# Mutations in a minibinder against a DUF1330 protein

A glutamate projects from a helix of the target, a DUF1330 domain-containing protein from Pseudomonadota, beside a hydrophobic patch of leucine and isoleucine. From there the site runs through a loop and along a strand.

Target sequence: MWIRSAFWTGNIKAGQEAAFRQGIDIEMIPGLQRLAGVRGAKALWPHRYEDKAPEHACIVLVEFDSVEAIEHMLASPERAALRKQALRLIEMFDGALTHIDCEVG

Starting minibinder, 77 residues: MEPIDQVKQYLSDNGIAHNVELLEKVDGGPWLFLELKFGDGAIYNKIDPDGLTEAEIEAKLEKIVAFYRAEVAMRSQ

A model of the two together, with the target as the first chain:
Amino acid sequence: MWIRSAFWTGNIKAGQEAAFRQGIDIEMIPGLQRLAGVRGAKALWPHRYEDKAPEHACIVLVEFDSVEAIEHMLASPERAALRKQALRLIEMFDGALTHIDCEVG
Amino acid sequence: MEPIDQVKQYLSDNGIAHNVELLEKVDGGPWLFLELKFGDGAIYNKIDPDGLTEAEIEAKLEKIVAFYRAEVAMRSQ
Repeated sequence: MWIRSAFWTGNIKAGQEAAFRQGIDIEMIPGLQRLAGVRGAKALWPHRYEDKAPEHACIVLVEFDSVEAIEHMLASPERAALRKQALRLIEMFDGALTHIDCEVG
Repeated sequence: MEPIDQVKQYLSDNGIAHNVELLEKVDGGPWLFLELKFGDGAIYNKIDPDGLTEAEIEAKLEKIVAFYRAEVAMRSQ
């Protein structure tokens, strides 16, 4: 199993916290779950940061059977259809969006 | 200098392959979408240029580039 993690590192624009959370939970997660090759998608909303952990506002986990499934999803027209929603979220956010693809041990 | 040109110049001066788009917010007004490339991946940022001076935009770019450098270094091990 492989997990593609998205890290939203920084701060949501003041006054847009609820809209950002709704955009992740209600729009992006179901959209990701419908993409070909996606076995699951979840949003994690950090409650506590310990040990000088990076202050991620949100972490999104997307599950795949293989790294080839990740590559296929990234190239898909269905993923491209999520671009508008992703840009709206980026616009509400002061920080960086990064991705790490990991094999589950 | 237009904010988009300033951003592109700053990233080029720092040797960072990039894509920068000028977009409009849902409720109006400009924003800059930044894609900072490395290998097959990218780091995504935004800058809201409205009401910012060139110095304020540069300060945001310094933080963005610092984060980029740290991420690239961590992933190059």

All structures and effects here are computed, and none has been checked by experiment. Each candidate is made from, and compared with, the reference, meaning the best design so far. Mutations are always in the binder.

1. What does methionine in place of Trp31 do, where the tryptophan rests against the target's Leu87, Ile90 and Glu91? Result: The predicted effect is strongly negative, and no reliable binding arrangement emerges. In this setting, the broad ring probably supplies packing that methionine cannot match.

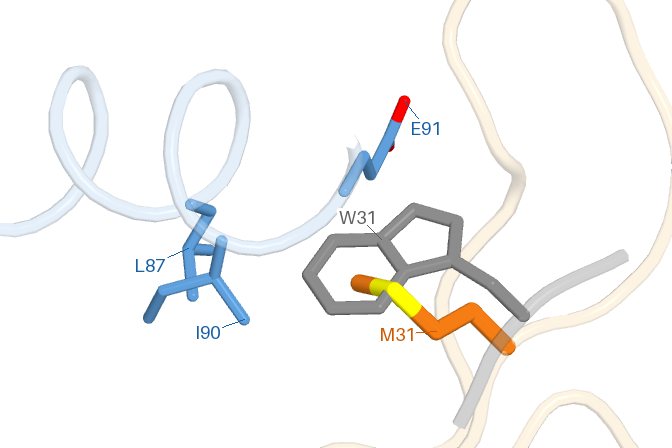
Methionine (orange) in place of Trp31 (gray), with target Leu87, Ile90 and Glu91 (blue). The close-ups each come from a single predicted structure, whose polar contacts are dashed; the text counts only contacts that most of the models share.

2. Binder Lys46 touches target Ile90, Glu91 and Phe93 and forms a salt bridge with Asp94. How does arginine in place of Lys46 fare? Result: It is expected to reduce affinity sharply, leaving the binder's position uncertain. The charge is unchanged, so the wider tip may be what fits poorly.

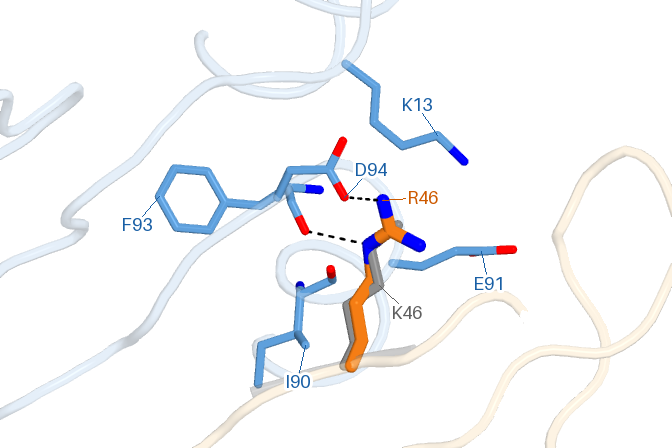
Arginine in place of Lys46, with target Lys13, Ile90, Glu91, Phe93 and Asp94.

3. What follows from proline in place of Phe33, a strand residue lying against target Leu87 and Ile90? Result: The mutation is predicted to destabilize the complex greatly, and no dependable structure results. Proline removes both the aromatic ring and a backbone hydrogen-bond donor, probably disturbing packing and strand alike.

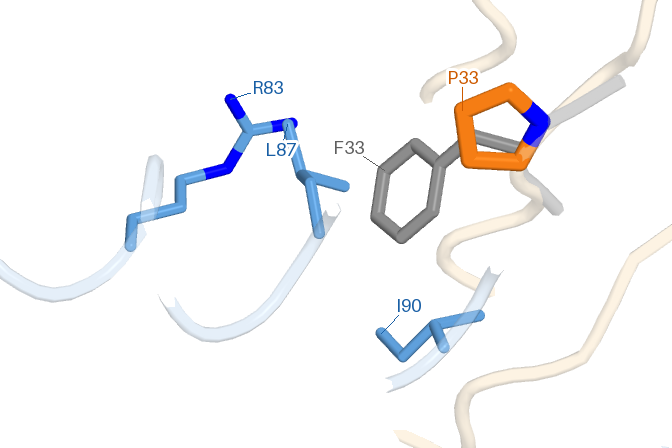
Proline in place of Phe33, with target Arg83, Leu87 and Ile90.

4. Binder Glu21 forms a salt bridge with target Arg83. What about aspartate in place of Glu21? Result: A large loss of affinity is expected, with no clear docking. The shorter acid may struggle to reach the arginine.

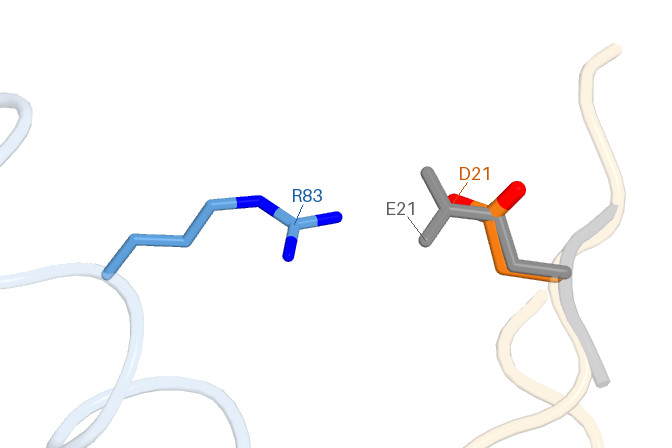
Aspartate in place of Glu21, overlaid on the reference pose, with target Arg83.

5. What does threonine in place of Val26 do, in a binder loop that touches target Arg88? Result: The predicted effect is strongly positive, and this candidate becomes the reference. Thr26 trades that contact for a backbone hydrogen bond to target Glu91. A polar residue of similar size may better suit this charged stretch of helix.

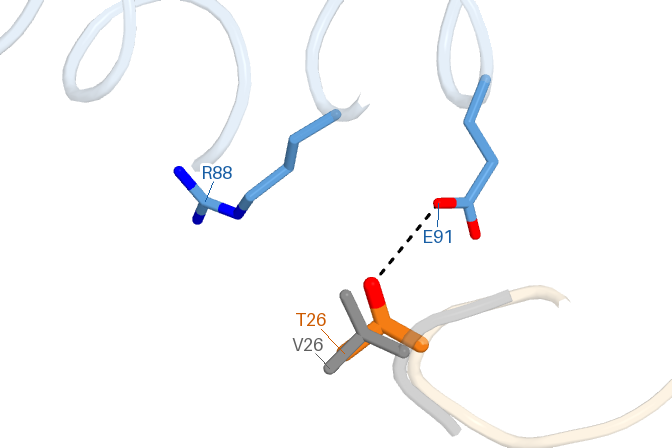
Threonine in place of Val26, with target Arg88 and Glu91.

6. Ile43, on the binder's third strand, leans on target Thr98. How does valine in place of Ile43 compare? Result: It is expected to enhance affinity and is carried forward. Valine meets the same threonine, so the contacts do not explain the gain.

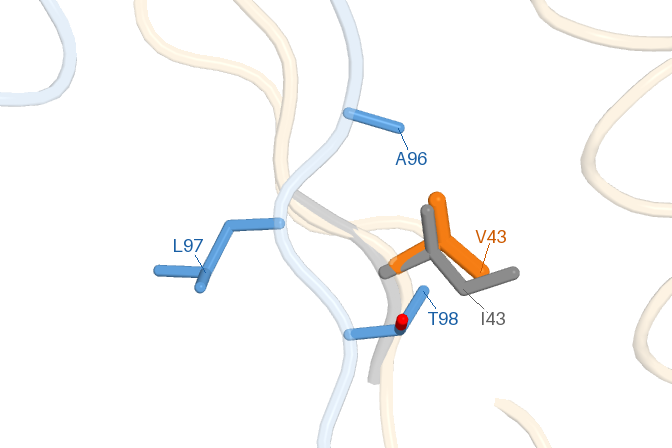
Valine in place of Ile43, with target Ala96, Leu97 and Thr98.

7. What happens with aspartate in place of Asn45, which hydrogen-bonds to the backbone of target Gly95? Result: This is predicted to destabilize the complex severely, and the binder cannot be placed reliably. The amide probably donates its bond to a backbone carbonyl, which a charged aspartate cannot do.

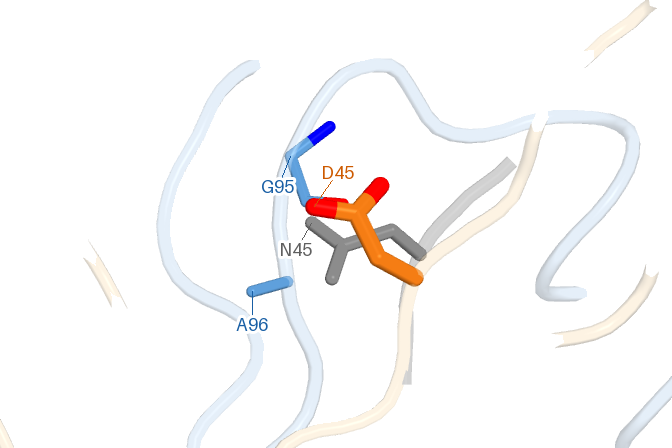
Aspartate in place of Asn45, with target Gly95 and Ala96.

8. Binder Phe33 covers target Leu87 and Ile90, while binder Glu71 touches target Thr98. What do methionines in place of Phe33 and Glu71 do? Result: Their predicted effect is strongly negative, with the interface unresolved. Loss of the ring is a plausible cause, but the two mutations cannot be separated.

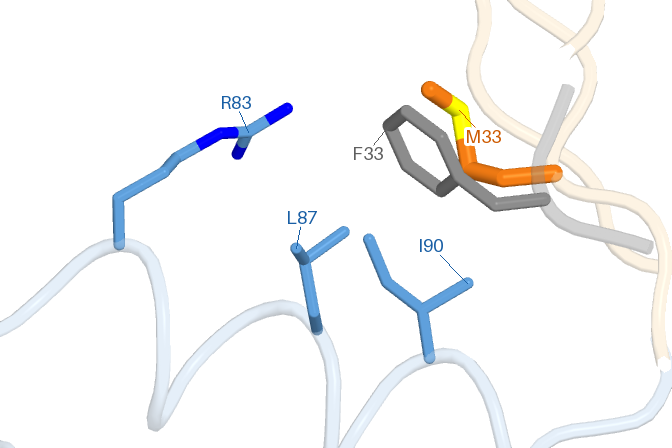
Methionine in place of Phe33, with target Arg83, Leu87 and Ile90.

9. How does tyrosine in place of Asn45 fare at the hydrogen bond to target Gly95? Result: It is expected to reduce affinity greatly, and no trustworthy arrangement appears. Tyrosine can donate a hydrogen bond, but its hydroxyl probably lies too far out to stand in for the compact amide.

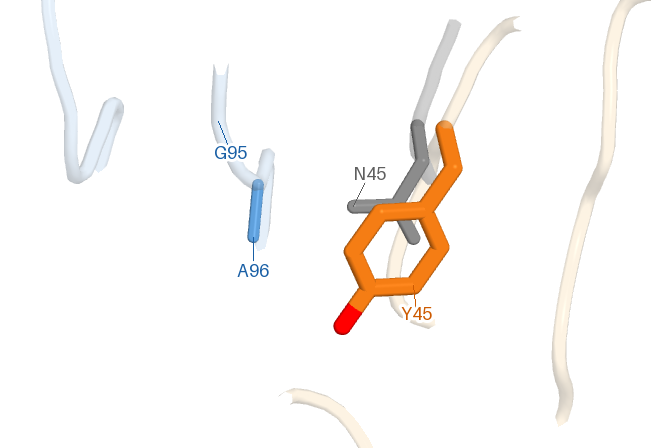
Tyrosine in place of Asn45, with target Gly95 and Ala96.

10. Phe67, on the binder's second helix, nestles against target Thr9, Ala96 and Thr98. What does tyrosine in place of Phe67 do? Result: The predicted effect is strongly negative, and the docking becomes uncertain. The added hydroxyl may lack room or a bonding partner against these strands.

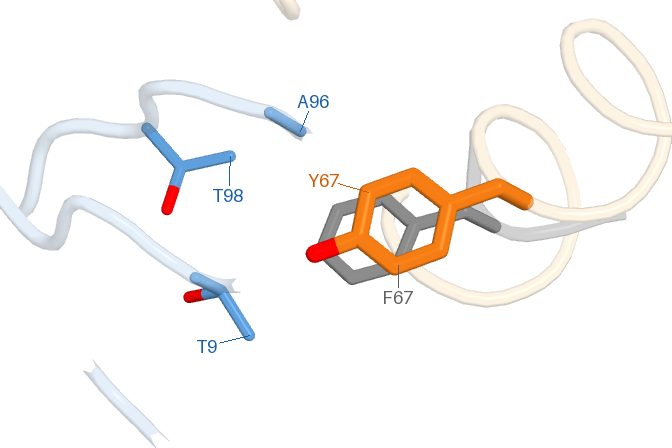
Tyrosine in place of Phe67, with target Thr9, Ala96 and Thr98.

11. Binder Trp31 spans target Leu87, Ile90 and Glu91, and binder Asp48 sits in a loop near the like charge of target Asp94. What comes of methionine in place of Trp31 with glutamate in place of Asp48? Result: The pair is predicted to stabilize the complex, and both enter the reference. Met31 touches only Glu91. Glu48 stays near Asp94 but gains a salt bridge with target Lys13, perhaps through its longer reach. Binder Lys46 gains hydrogen bonds to the target backbone at Ile90 and Phe93, and binder Arg75 now meets target Ile100. Binder Lys25 and Asp27 no longer lie near like charges on the target. Methionine alone fares badly in candidate 1, but Thr26 and Val43 are also present now, so the difference cannot be assigned to Glu48 alone.

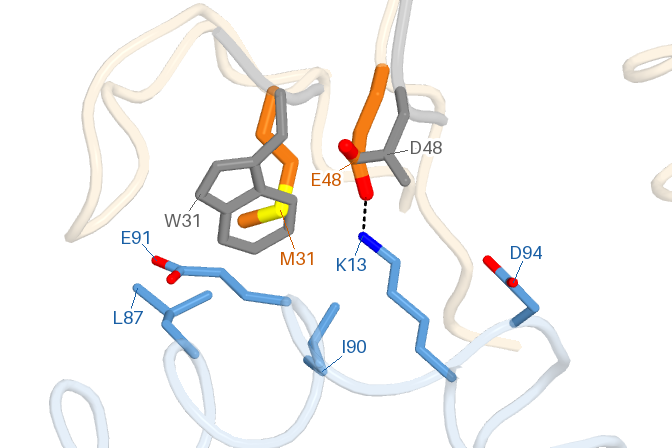
Methionine in place of Trp31 and glutamate in place of Asp48, with target Lys13, Leu87, Ile90, Glu91 and Asp94.

12. What does histidine in place of Glu71 do, where the binder's helix meets target Thr98? Result: It is expected to reduce affinity. Histidine keeps that contact, while binder Asn45 picks up target Ala96 and binder Arg75 loses target Ile100. The ring may shift how the helix sits.

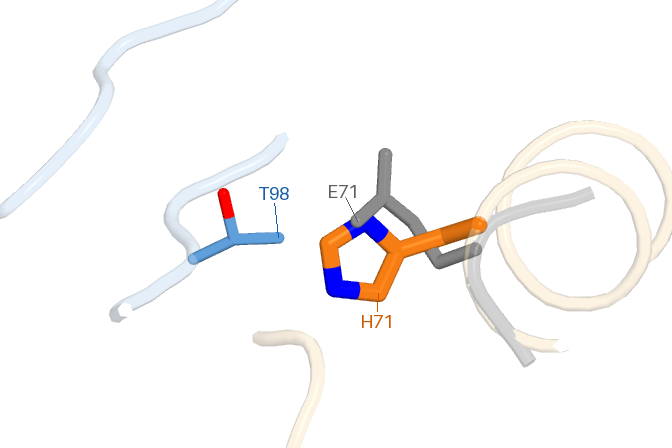
Histidine in place of Glu71, with target Thr98.

13. Lys25, on the binder's first strand, lies against target Glu91. What about methionine in place of Lys25? Result: A large destabilization is predicted, with no well-defined complex. A positive charge beside the glutamate probably matters, even without a modelled salt bridge.

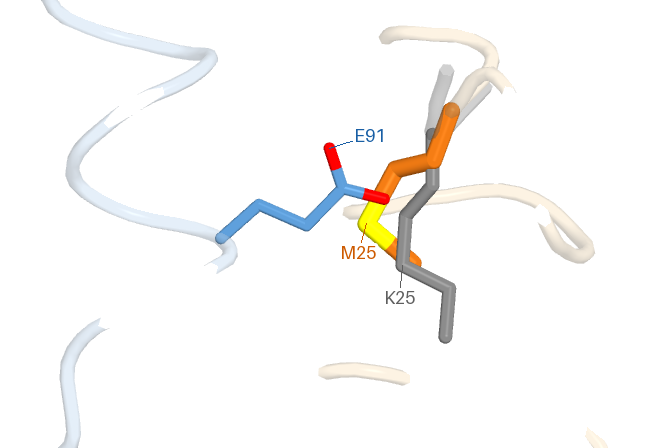
Methionine in place of Lys25, with target Glu91.

14. Binder Lys46 now hydrogen-bonds to the target backbone at Ile90, Glu91 and Phe93, and binder Glu71 touches target Thr98. How does isoleucine in place of Lys46 fare with glycine in place of Glu71? Result: The predicted effect is strongly negative, and the binder finds no convincing position. Isoleucine's side chain cannot make those bonds, and glycine may loosen the helix; either could be responsible.

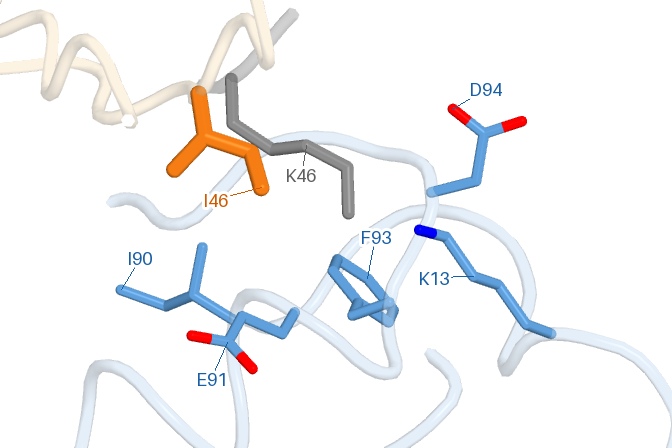
Isoleucine in place of Lys46, with target Lys13, Ile90, Glu91, Phe93 and Asp94.

15. What follows from aspartate in place of Phe67, the ring against target Thr9, Ala96 and Thr98? Result: Affinity is expected to fall steeply. Asp67 makes no lasting contact with the target, and binder Asn45 loses its bond to target Gly95. Together with candidate 10, this suggests that the patch prefers a wholly nonpolar side chain.

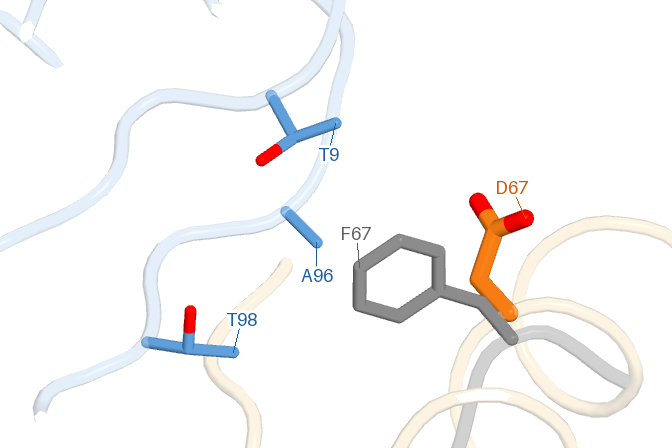
Aspartate in place of Phe67, with target Thr9, Ala96 and Thr98.

16. Binder Arg75 hydrogen-bonds to the backbone of target His99 and touches Ile100. What does asparagine in place of Arg75 do? Result: It is predicted to destabilize the complex greatly. Asn75 has no consistent target partner, and binder Phe67 loses target Thr98, although binder Asn45 gains target Ala96. Asparagine is probably too short to reach from helix to strand.

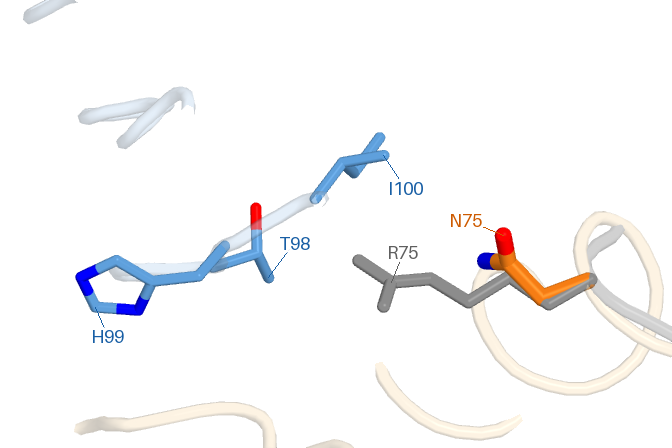
Asparagine in place of Arg75, with target Thr98, His99 and Ile100.

17. Binder Glu21 pairs with target Arg83, and binder Lys25 touches target Glu91. What do arginines in place of Glu21 and Lys25 do? Result: The predicted effect is negative. Arg25 keeps the Glu91 contact, while Arg21 puts a like charge beside Arg83. The charge reversal is the likelier cause, though neither mutation is tested alone.

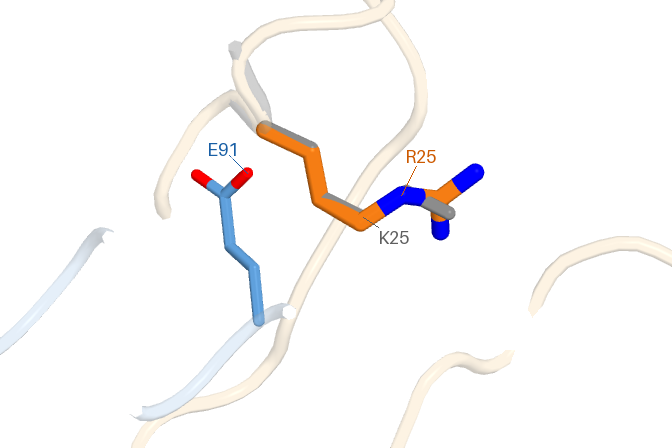
Arginine in place of Lys25, with target Glu91.

The best design overall is candidate 11, which carries Thr26, Met31, Val43 and Glu48. Its interface is modelled with confidence, and it is expected to bind much more strongly than the starting design.

Final sequence: MEPIDQVKQYLSDNGIAHNVELLEKTDGGPMLFLELKFGDGAVYNKIEPDGLTEAEIEAKLEKIVAFYRAEVAMRSQ

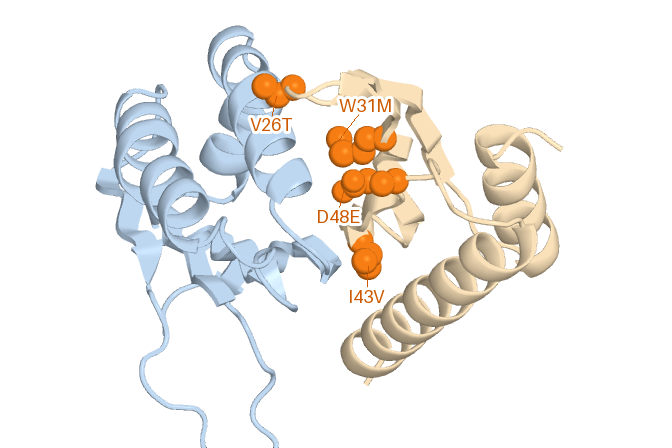
The final complex, with the target pale blue, the binder pale orange and the side chains that differ from the start as orange spheres.

Along the target's helix, the predictions favor binder Glu21 opposite target Arg83, nonpolar Leu23 and Phe33 on the hydrophobic patch, and binder Lys25 and Thr26 beside target Glu91. Where that helix ends, they favor a lysine at binder position 46 to bond with the backbone. Binder Met31 is favored only in a design that also carries Thr26, Val43 and Glu48, the last pairing with target Lys13.

Along the target's strand, where binder Tyr44 pairs backbone to backbone with target Leu97, the predictions favor a binder with compact Val43, the amide of Asn45, nonpolar Phe67, glutamate over histidine at 71 and the long reach of Arg75. They disfavor shortening the side chains at 21 and 75, removing the charge at 25, putting proline at 33 and adding polarity at 67. Even a swap as conservative as arginine in place of Lys46 can carry a large predicted cost.